Student: The target is a bacterial anti-sigma factor antagonist: MTVETKENGNEITIKPVGRLDTTTAPQLEIQINAVLEKAEQLILDFEELEYLSSAGLRVLLSAHKAFMKKGSGKMLICHVNETIYEVFEVTGFLDILNIE

The starting nanobody is: QVQLQESGGGLVQAGESLRLSCAASGGTFSSYYMGWFRQAPGKEREFVASISGDGKRVYAMDFVKGRFTISRDNSKNTLYLQMNSLKPEDTAVYYCAARERRSRYTPGERRKYWGQGTQVTVSS

The two are predicted to dock like this:
Amino acid sequence: MTVETKENGNEITIKPVGRLDTTTAPQLEIQINAVLEKAEQLILDFEELEYLSSAGLRVLLSAHKAFMKKGSGKMLICHVNETIYEVFEVTGFLDILNIE
Amino acid sequence: QVQLQESGGGLVQAGESLRLSCAASGGTFSSYYMGWFRQAPGKEREFVASISGDGKRVYAMDFVKGRFTISRDNSKNTLYLQMNSLKPEDTAVYYCAARERRSRYTPGERRKYWGQGTQVTVSS
Repeated sequence: MTVETKENGNEITIKPVGRLDTTTAPQLEIQINAVLEKAEQLILDFEELEYLSSAGLRVLLSAHKAFMKKGSGKMLICHVNETIYEVFEVTGFLDILNIE
Repeated sequence: QVQLQESGGGLVQAGESLRLSCAASGGTFSSYYMGWFRQAPGKEREFVASISGDGKRVYAMDFVKGRFTISRDNSKNTLYLQMNSLKPEDTAVYYCAARERRSRYTPGERRKYWGQGTQVTVSS
């Protein structure tokens, strides 16, 4: 998995490419944690994300909680394909995460 | 509107098995995604597993893979969770949930319905 990061002031876009699974989820977690304090908007661009495991979901939930604990900034997930969208739907994460 | 009633919880020893049931009434059972969630003391409610209306699609969290099996019997309007190799960290109130499937492009609230919960306690 590759992770592309783009910063525009306090708006940070992270674009994981390929698979977000048990092997690769720590890579995304490291990138998110590296920008957590300065990000007022974190955008996770899933345009090239093909697969999302429960390990990936755990990283997303942890990141969401970290922004809530910080009290400022928010995380947005975008360009989710239909297969991954169904994972969010059946797990209930549509009610927790900001997905557009 | 669907009503959900869980049963089958109790006190068991680590390594033992337990089967939870959730009886549904007041709706068309097969039209819902059904799921199990759990809430340990002092923690937020967390997703365990879900199953599609026709029973063919299952999603389960990694912490229960290989140990828990979700299933449903649409002729009996009942959802099941078979829990094997139980660990003390599985101790929680387990909730049955039903949710309407909605396309991401369909406006409106996604309706969810919850049971009252059943306590599972796993002693070491």

How does it sit?

Tutor: Numbering runs sequentially along each chain, without an antibody scheme. The binder's Tyr33 in CDR1, framework Phe47, and Ser50 and Tyr59 in CDR2 cover a helical target patch of Leu57, Val87, Val90 and Thr91. Binder Arg57 pairs with target Glu86, while Arg99 and Lys112 in CDR3 pair with target Asp95. All structures and binding effects here are computed, and would need experiments to confirm them.

Student: What does the first step, S50K/R110H, do?

Tutor: Computed binding goes down sharply. Ser50 rests against target Val90 and CDR3's Arg110 hydrogen-bonds to target Tyr85, but the variant has no reliable placement. A long, charged lysine may fit poorly beside valine, though either swap could be responsible.

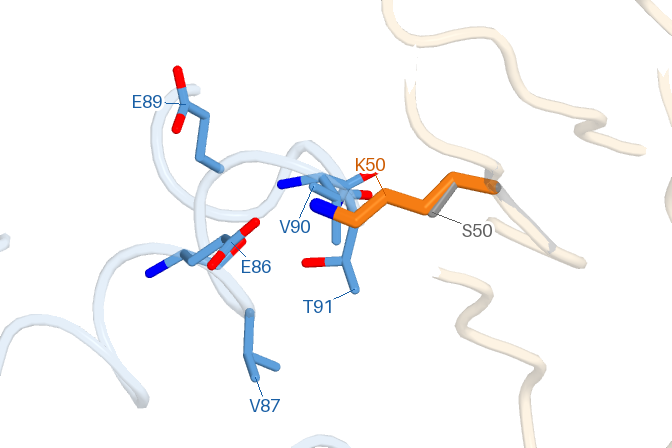
S50K overlaid on the earlier pose near target Glu86, Val90 and Thr91, with the old side chain gray, the new one orange and target residues blue. Only one of the repeated predictions is pictured each time, with dashes for its possible hydrogen bonds; the text follows the consensus of the predictions, so the two can differ.

Student: And Y33M/Y59I?

Tutor: Predicted binding is weaker. Besides packing, Tyr33 hydrogen-bonds to target Glu86 and Tyr59 to the backbone of target Ser54. The new pose is uncertain, but both replacements lack the ring and hydroxyl, which may explain the loss.

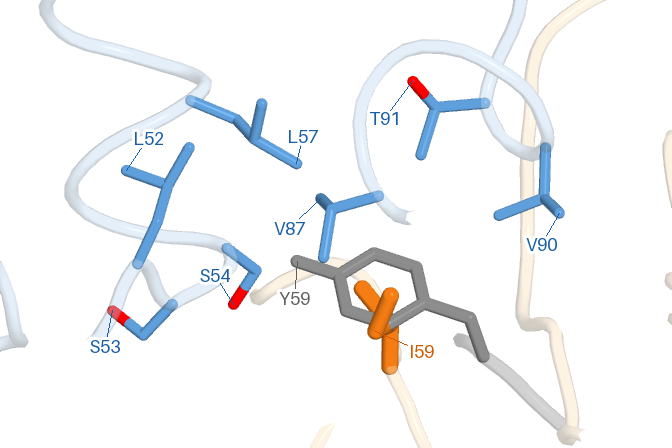
Y59I beside target Ser54, Leu57, Val87 and Thr91.

Student: What about R99P/R102G in CDR3?

Tutor: The modelled interaction gets much weaker, with no dependable pose. Both arginines hydrogen-bond with target Glu89, Arg102 through its backbone. Proline cannot keep Arg99's salt bridge to target Asp95, and proline and glycine together may reshape the loop.

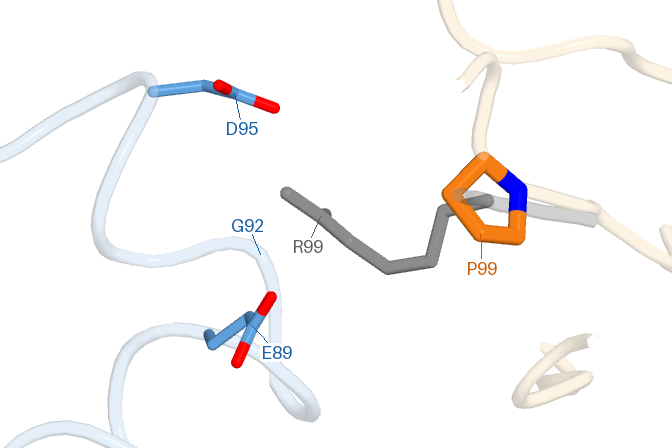
R99P overlaid on the earlier pose, with target Glu89, Gly92 and Asp95.

Student: How does Y33W/S103G fare?

Tutor: Computed binding goes up, and this becomes the reference, the design that further swaps build on. Trp33 still lies against target Val90 but lacks tyrosine's bond to Glu86, while binder Met61 gains contact with target Arg58. CDR3 position 103 makes no steady contact either way. The broader ring or a more flexible loop could be helping.

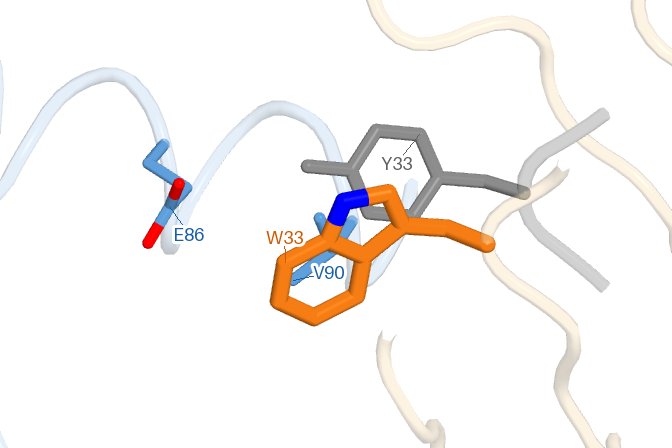
Y33W beside target Glu86 and Val90.

Student: What happens with Y59K/R101F?

Tutor: Predicted binding is far weaker. In the reference, Tyr59 covers target Val87 and Val90 and hydrogen-bonds to Glu86, which also pairs with CDR3's Arg101. The variant cannot be placed reliably; putting charge on a nonpolar patch while removing a salt bridge is plausibly costly.

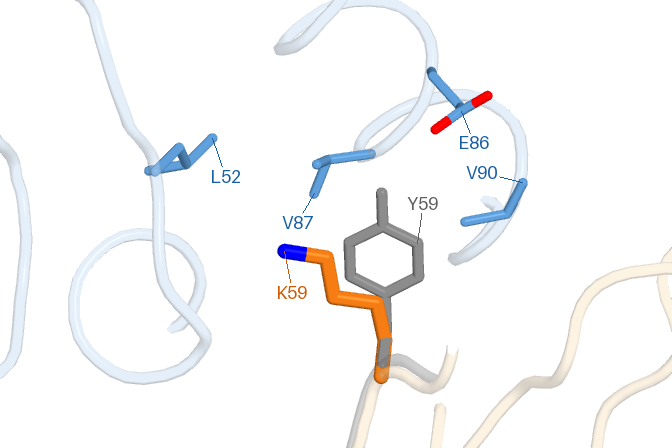
Y59K overlaid on the earlier pose, with target Glu86, Val87 and Val90.

Student: And S50D/R101S/R104G?

Tutor: Computed binding drops steeply, leaving the pose unclear. The swaps remove Arg101's charge beside target Glu86 and the Arg104 side chain, which reaches from CDR3 to the backbones of target Val80 and Glu100. They also put an acid near target Val90. Any of these might hurt.

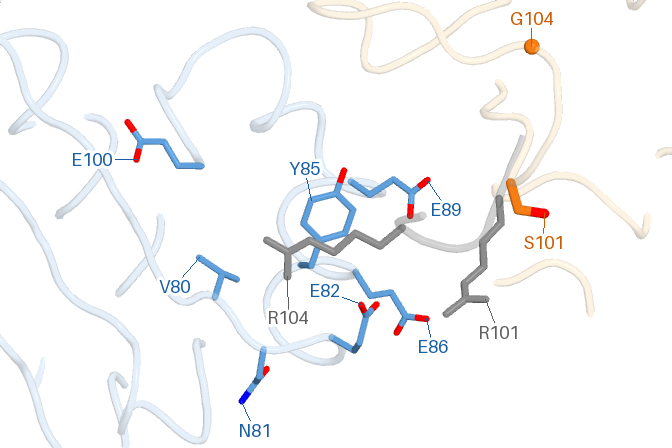
R104G and R101S overlaid on the earlier pose, with target Val80, Tyr85, Glu86 and Glu100.

Student: What does W33K/R57Y/R104M give?

Tutor: A much weaker modelled interaction, without a trustworthy pose. Lysine replaces the ring on target Val90, tyrosine cannot form Arg57's salt bridge to target Glu86, and methionine lacks Arg104's hydrogen-bonding group. Their separate costs are unknown.

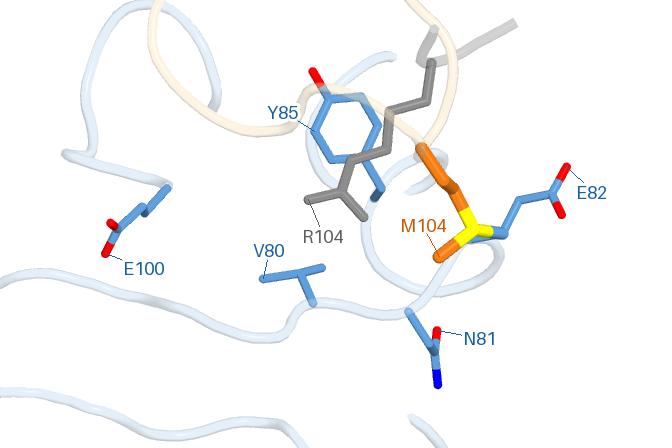
R104M beside target Val80, Glu82, Tyr85 and Glu100.

Student: How about R104L/R111K/K112A, all in CDR3?

Tutor: Predicted binding is about unchanged, so the reference stays. Leu104 keeps contact with target Tyr85, and its backbone bonds to target Glu82. Position 111 has no steady contact before or after, and Ala112 gives up the salt bridge to target Asp95. Binder Met61 and Asp62 also lose contacts. These basic side chains seem dispensable, at least in this combination.

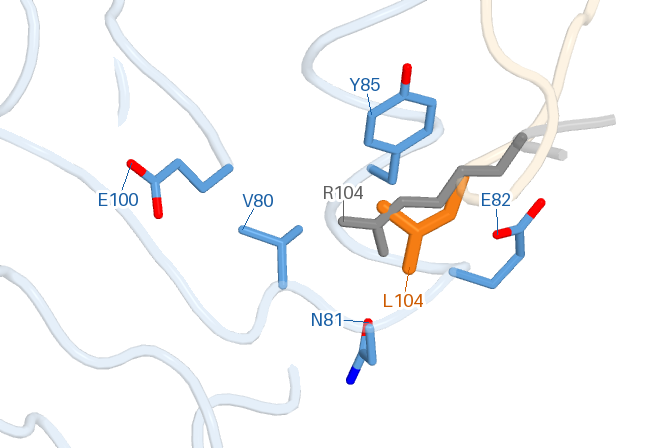
R104L beside target Glu82 and Tyr85.

Student: And S50R/R102F?

Tutor: Computed binding falls a long way. Ser50 only grazes target Val90, as Arg102 does target Glu89, so lost contacts explain little. The new pose is unresolved, but arginine, like lysine, may be too long and charged for position 50.

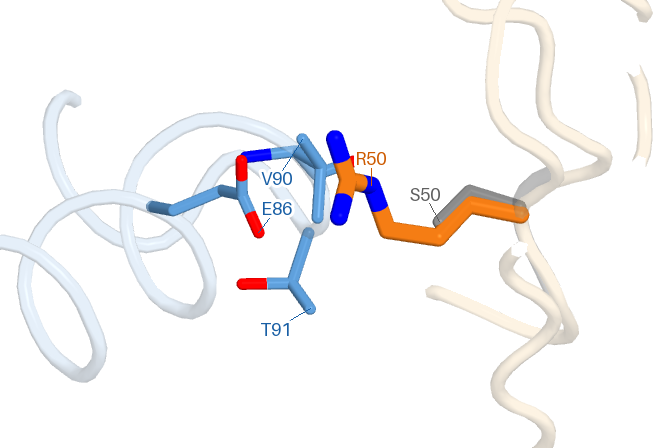
S50R overlaid on the earlier pose, with target Glu86, Val90 and Thr91.

Student: What follows from R57N/R104Y?

Tutor: The modelled interaction gets weaker, and its geometry is uncertain. Asparagine is shorter than Arg57 and has no charge to offer target Glu86. Tyrosine may also fail to reproduce Arg104's bonds to the target backbone.

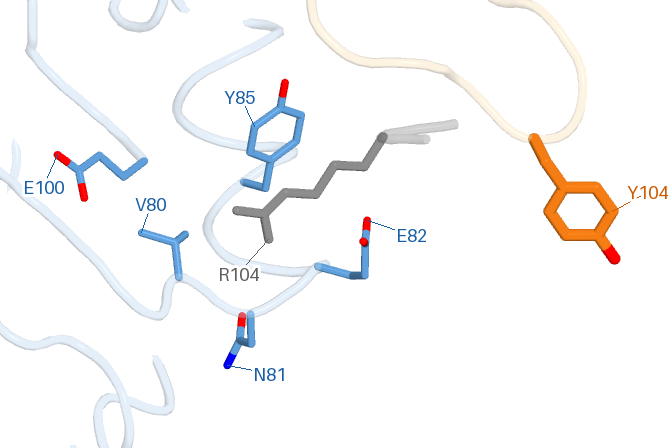
R104Y overlaid on the earlier pose, with target Val80, Tyr85 and Glu100.

Student: And R104N/R110D/K112R?

Tutor: Predicted binding is weaker, with no clear placement. Arg110 pairs with target Glu89 in the reference, so aspartate there might be repelled. Asparagine also shortens position 104's reach, while Arg112 keeps the charge that Lys112 presents to target Asp95.

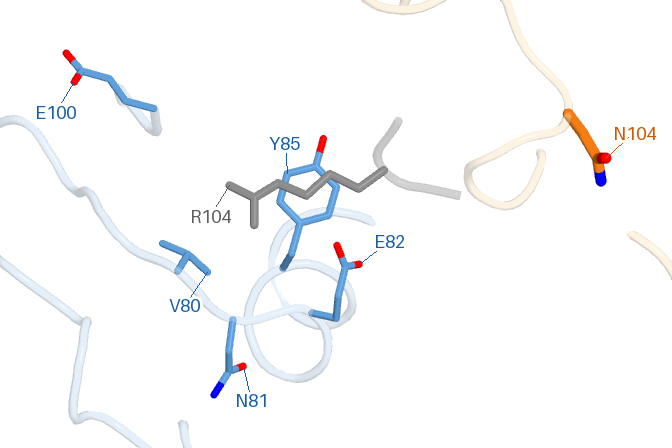
R104N overlaid on the earlier pose, with target Val80, Glu82 and Tyr85.

Student: What does S50V/Y105F do?

Tutor: Predicted binding is stronger, making this the new reference. Val50 packs against target Val90, which serine only brushed, and CDR3 position 105 loses a faint touch on target Glu82. Binder Trp33, Phe47 and Tyr59 gain contacts with target Glu86, Phe93 and Ser53 respectively, while binder Asp62 and Arg99 lose bonds to target Ser54 and Asp95. A small nonpolar group plausibly suits Val90, though this step does not isolate it.

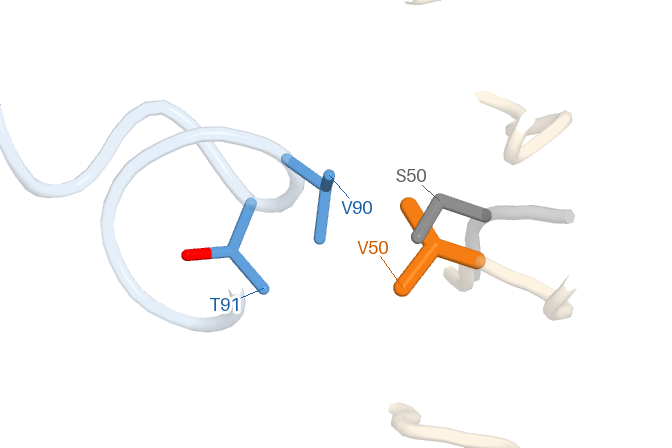
S50V beside target Val90 and Thr91.

Student: How does W33F/R57L fare?

Tutor: Computed binding goes down heavily. Target Glu86 now takes a hydrogen bond from Trp33 and a salt bridge from Arg57, and neither replacement can supply those. No reliable pose emerges, but leaving that acid without these partners is a likely cause.

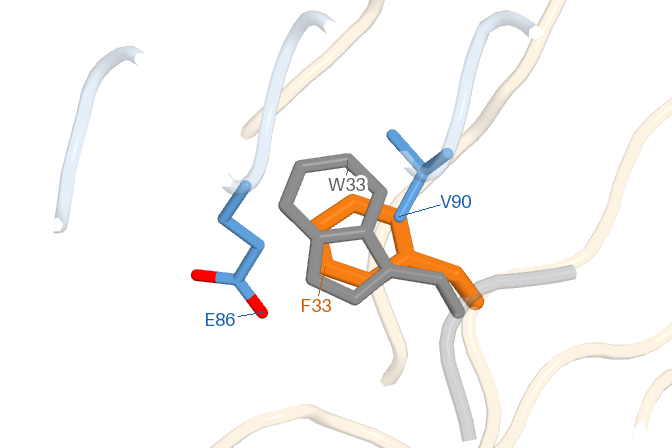
W33F beside target Glu86 and Val90.

Student: And V58I/Y59W/R104S?

Tutor: The modelled interaction weakens. In CDR2, position 58 remains marginal and Trp59 keeps tyrosine's contacts, including the bond to target Leu52's backbone. Ser104 loses the bond to target Glu82, and binder Arg99 and Arg110 lose theirs to target Glu89 and Tyr85. That suggests a loosened CDR3, without showing which swap causes it.

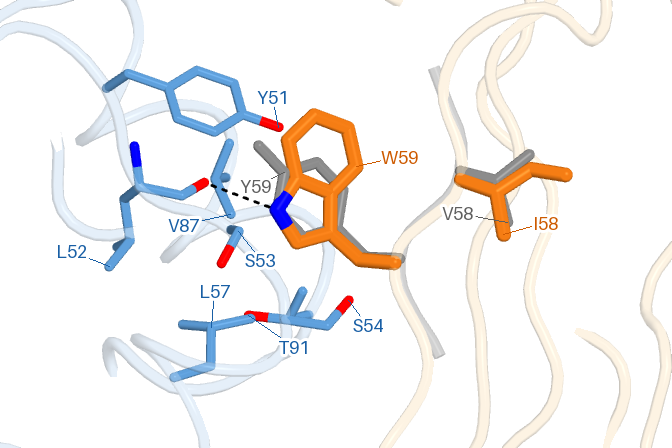
Y59W and V58I beside target Leu52, Ser54, Leu57 and Val87.

Student: What about R99K/R101Y/R110Q?

Tutor: Computed binding goes up, and all three swaps enter the reference. Tyr101 trades arginine's salt bridge to target Glu86 for a hydrogen bond to Glu82 and packing along the target helix at Glu82, Tyr85, Glu86 and Glu89. Lys99 keeps only its contact with target Val90, and Gln110 only its packing on target Glu89. The ring's broad coverage may outweigh the lost polar bonds.

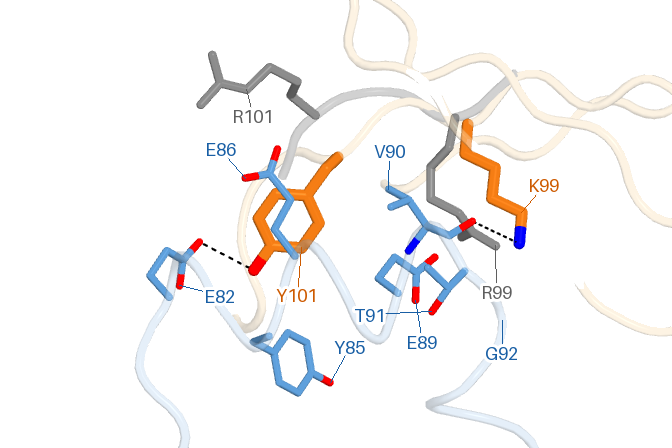
R101Y and R99K beside target Glu82, Tyr85, Glu86, Glu89 and Val90.

Student: And R104L/Q110G?

Tutor: Predicted binding is weaker. Leu104 lies against target Glu82 and Tyr85 but lacks arginine's bonds to the Val80 and Glu100 backbones. Gly110 leaves target Glu89, and Tyr101 loses its hydrogen bond. Leucine was tolerated earlier, so the glycine or the changed surroundings may matter.

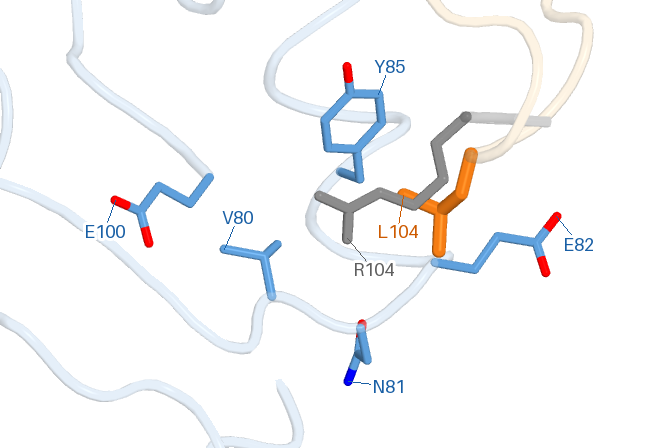
R104L beside target Val80, Glu82, Tyr85 and Glu100.

Student: What happens with W33E/R57K/Y101F?

Tutor: The modelled interaction gets far weaker, with no settled pose. Glutamate replaces the ring that bonds to target Glu86 and covers Val90, possibly setting acid against acid. Lys57 keeps its charge with less reach, and Phe101 lacks the hydroxyl for target Glu82, so they could contribute too.

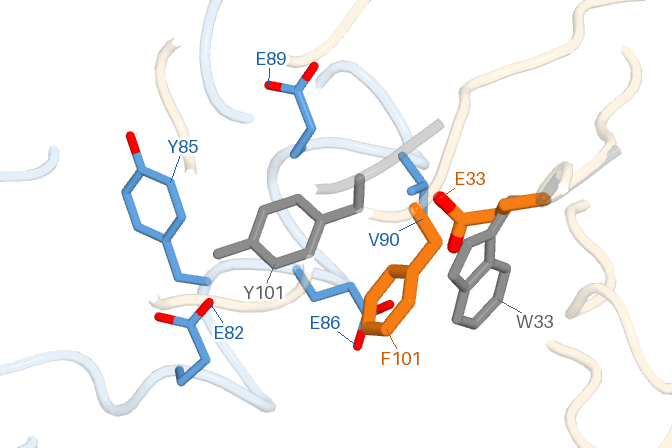
Y101F and W33E overlaid on the earlier pose, with target Glu82, Glu86 and Val90.

Student: And V50W/K112H?

Tutor: Computed binding goes down sharply. Trp50 reaches target Thr91 as well as Val90, and His112 bonds to Val90's backbone, where lysine only skimmed target Glu89 and Asp95. However, binder Phe37 and Phe47 lose target Thr91, and Phe47 also loses target Phe93. The bulky tryptophan may wedge the framework away.

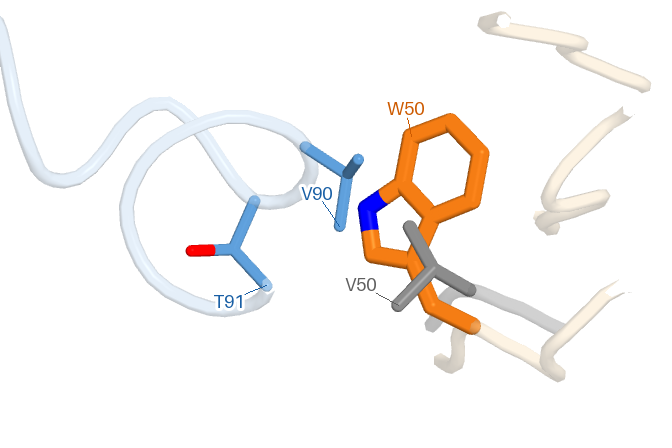
V50W beside target Val90 and Thr91.

Student: Which design comes out best overall?

Tutor: The one carrying Y33W/S50V/R99K/R101Y/S103G/Y105F/R110Q. Its predicted binding is far stronger than the start's, with moderate confidence in the interface. Its sequence is: QVQLQESGGGLVQAGESLRLSCAASGGTFSSYWMGWFRQAPGKEREFVAVISGDGKRVYAMDFVKGRFTISRDNSKNTLYLQMNSLKPEDTAVYYCAAKEYRGRFTPGEQRKYWGQGTQVTVSS

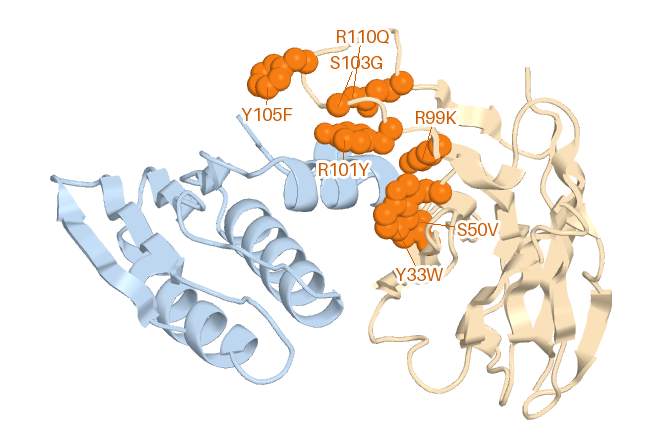
The whole final complex, with the target pale blue, the binder pale orange and side chains that differ from the start as orange spheres.

Student: So what does this target want from a binder?

Tutor: The swaps came in groups, so preferences at single positions are inferences. The predictions favor nonpolar cover for target Val90, Thr91 and Phe93, supplied by binder Trp33, a compact Val50, and framework Phe37 and Phe47. Binder Tyr59 extends that cover to target Leu57 and Val87 while hydrogen-bonding to the target backbone.

Along the acidic helix, they favor rings that also donate hydrogen bonds: Trp33 to target Glu86 and Tyr101 to target Glu82. Arg57 supplies a countercharge for Glu86, and every variant replacing it fares worse. At the edge, Arg104 reaches the target backbone, though leucine can be tolerated, and Gln110 rests on target Glu89. Salt bridges to target Asp95 appear optional.

The predictions disfavor bulky or charged residues at binder position 50, charged or purely nonpolar replacements at 33 and 59, proline at 99 combined with glycine at 102, and new acids facing the target's glutamates.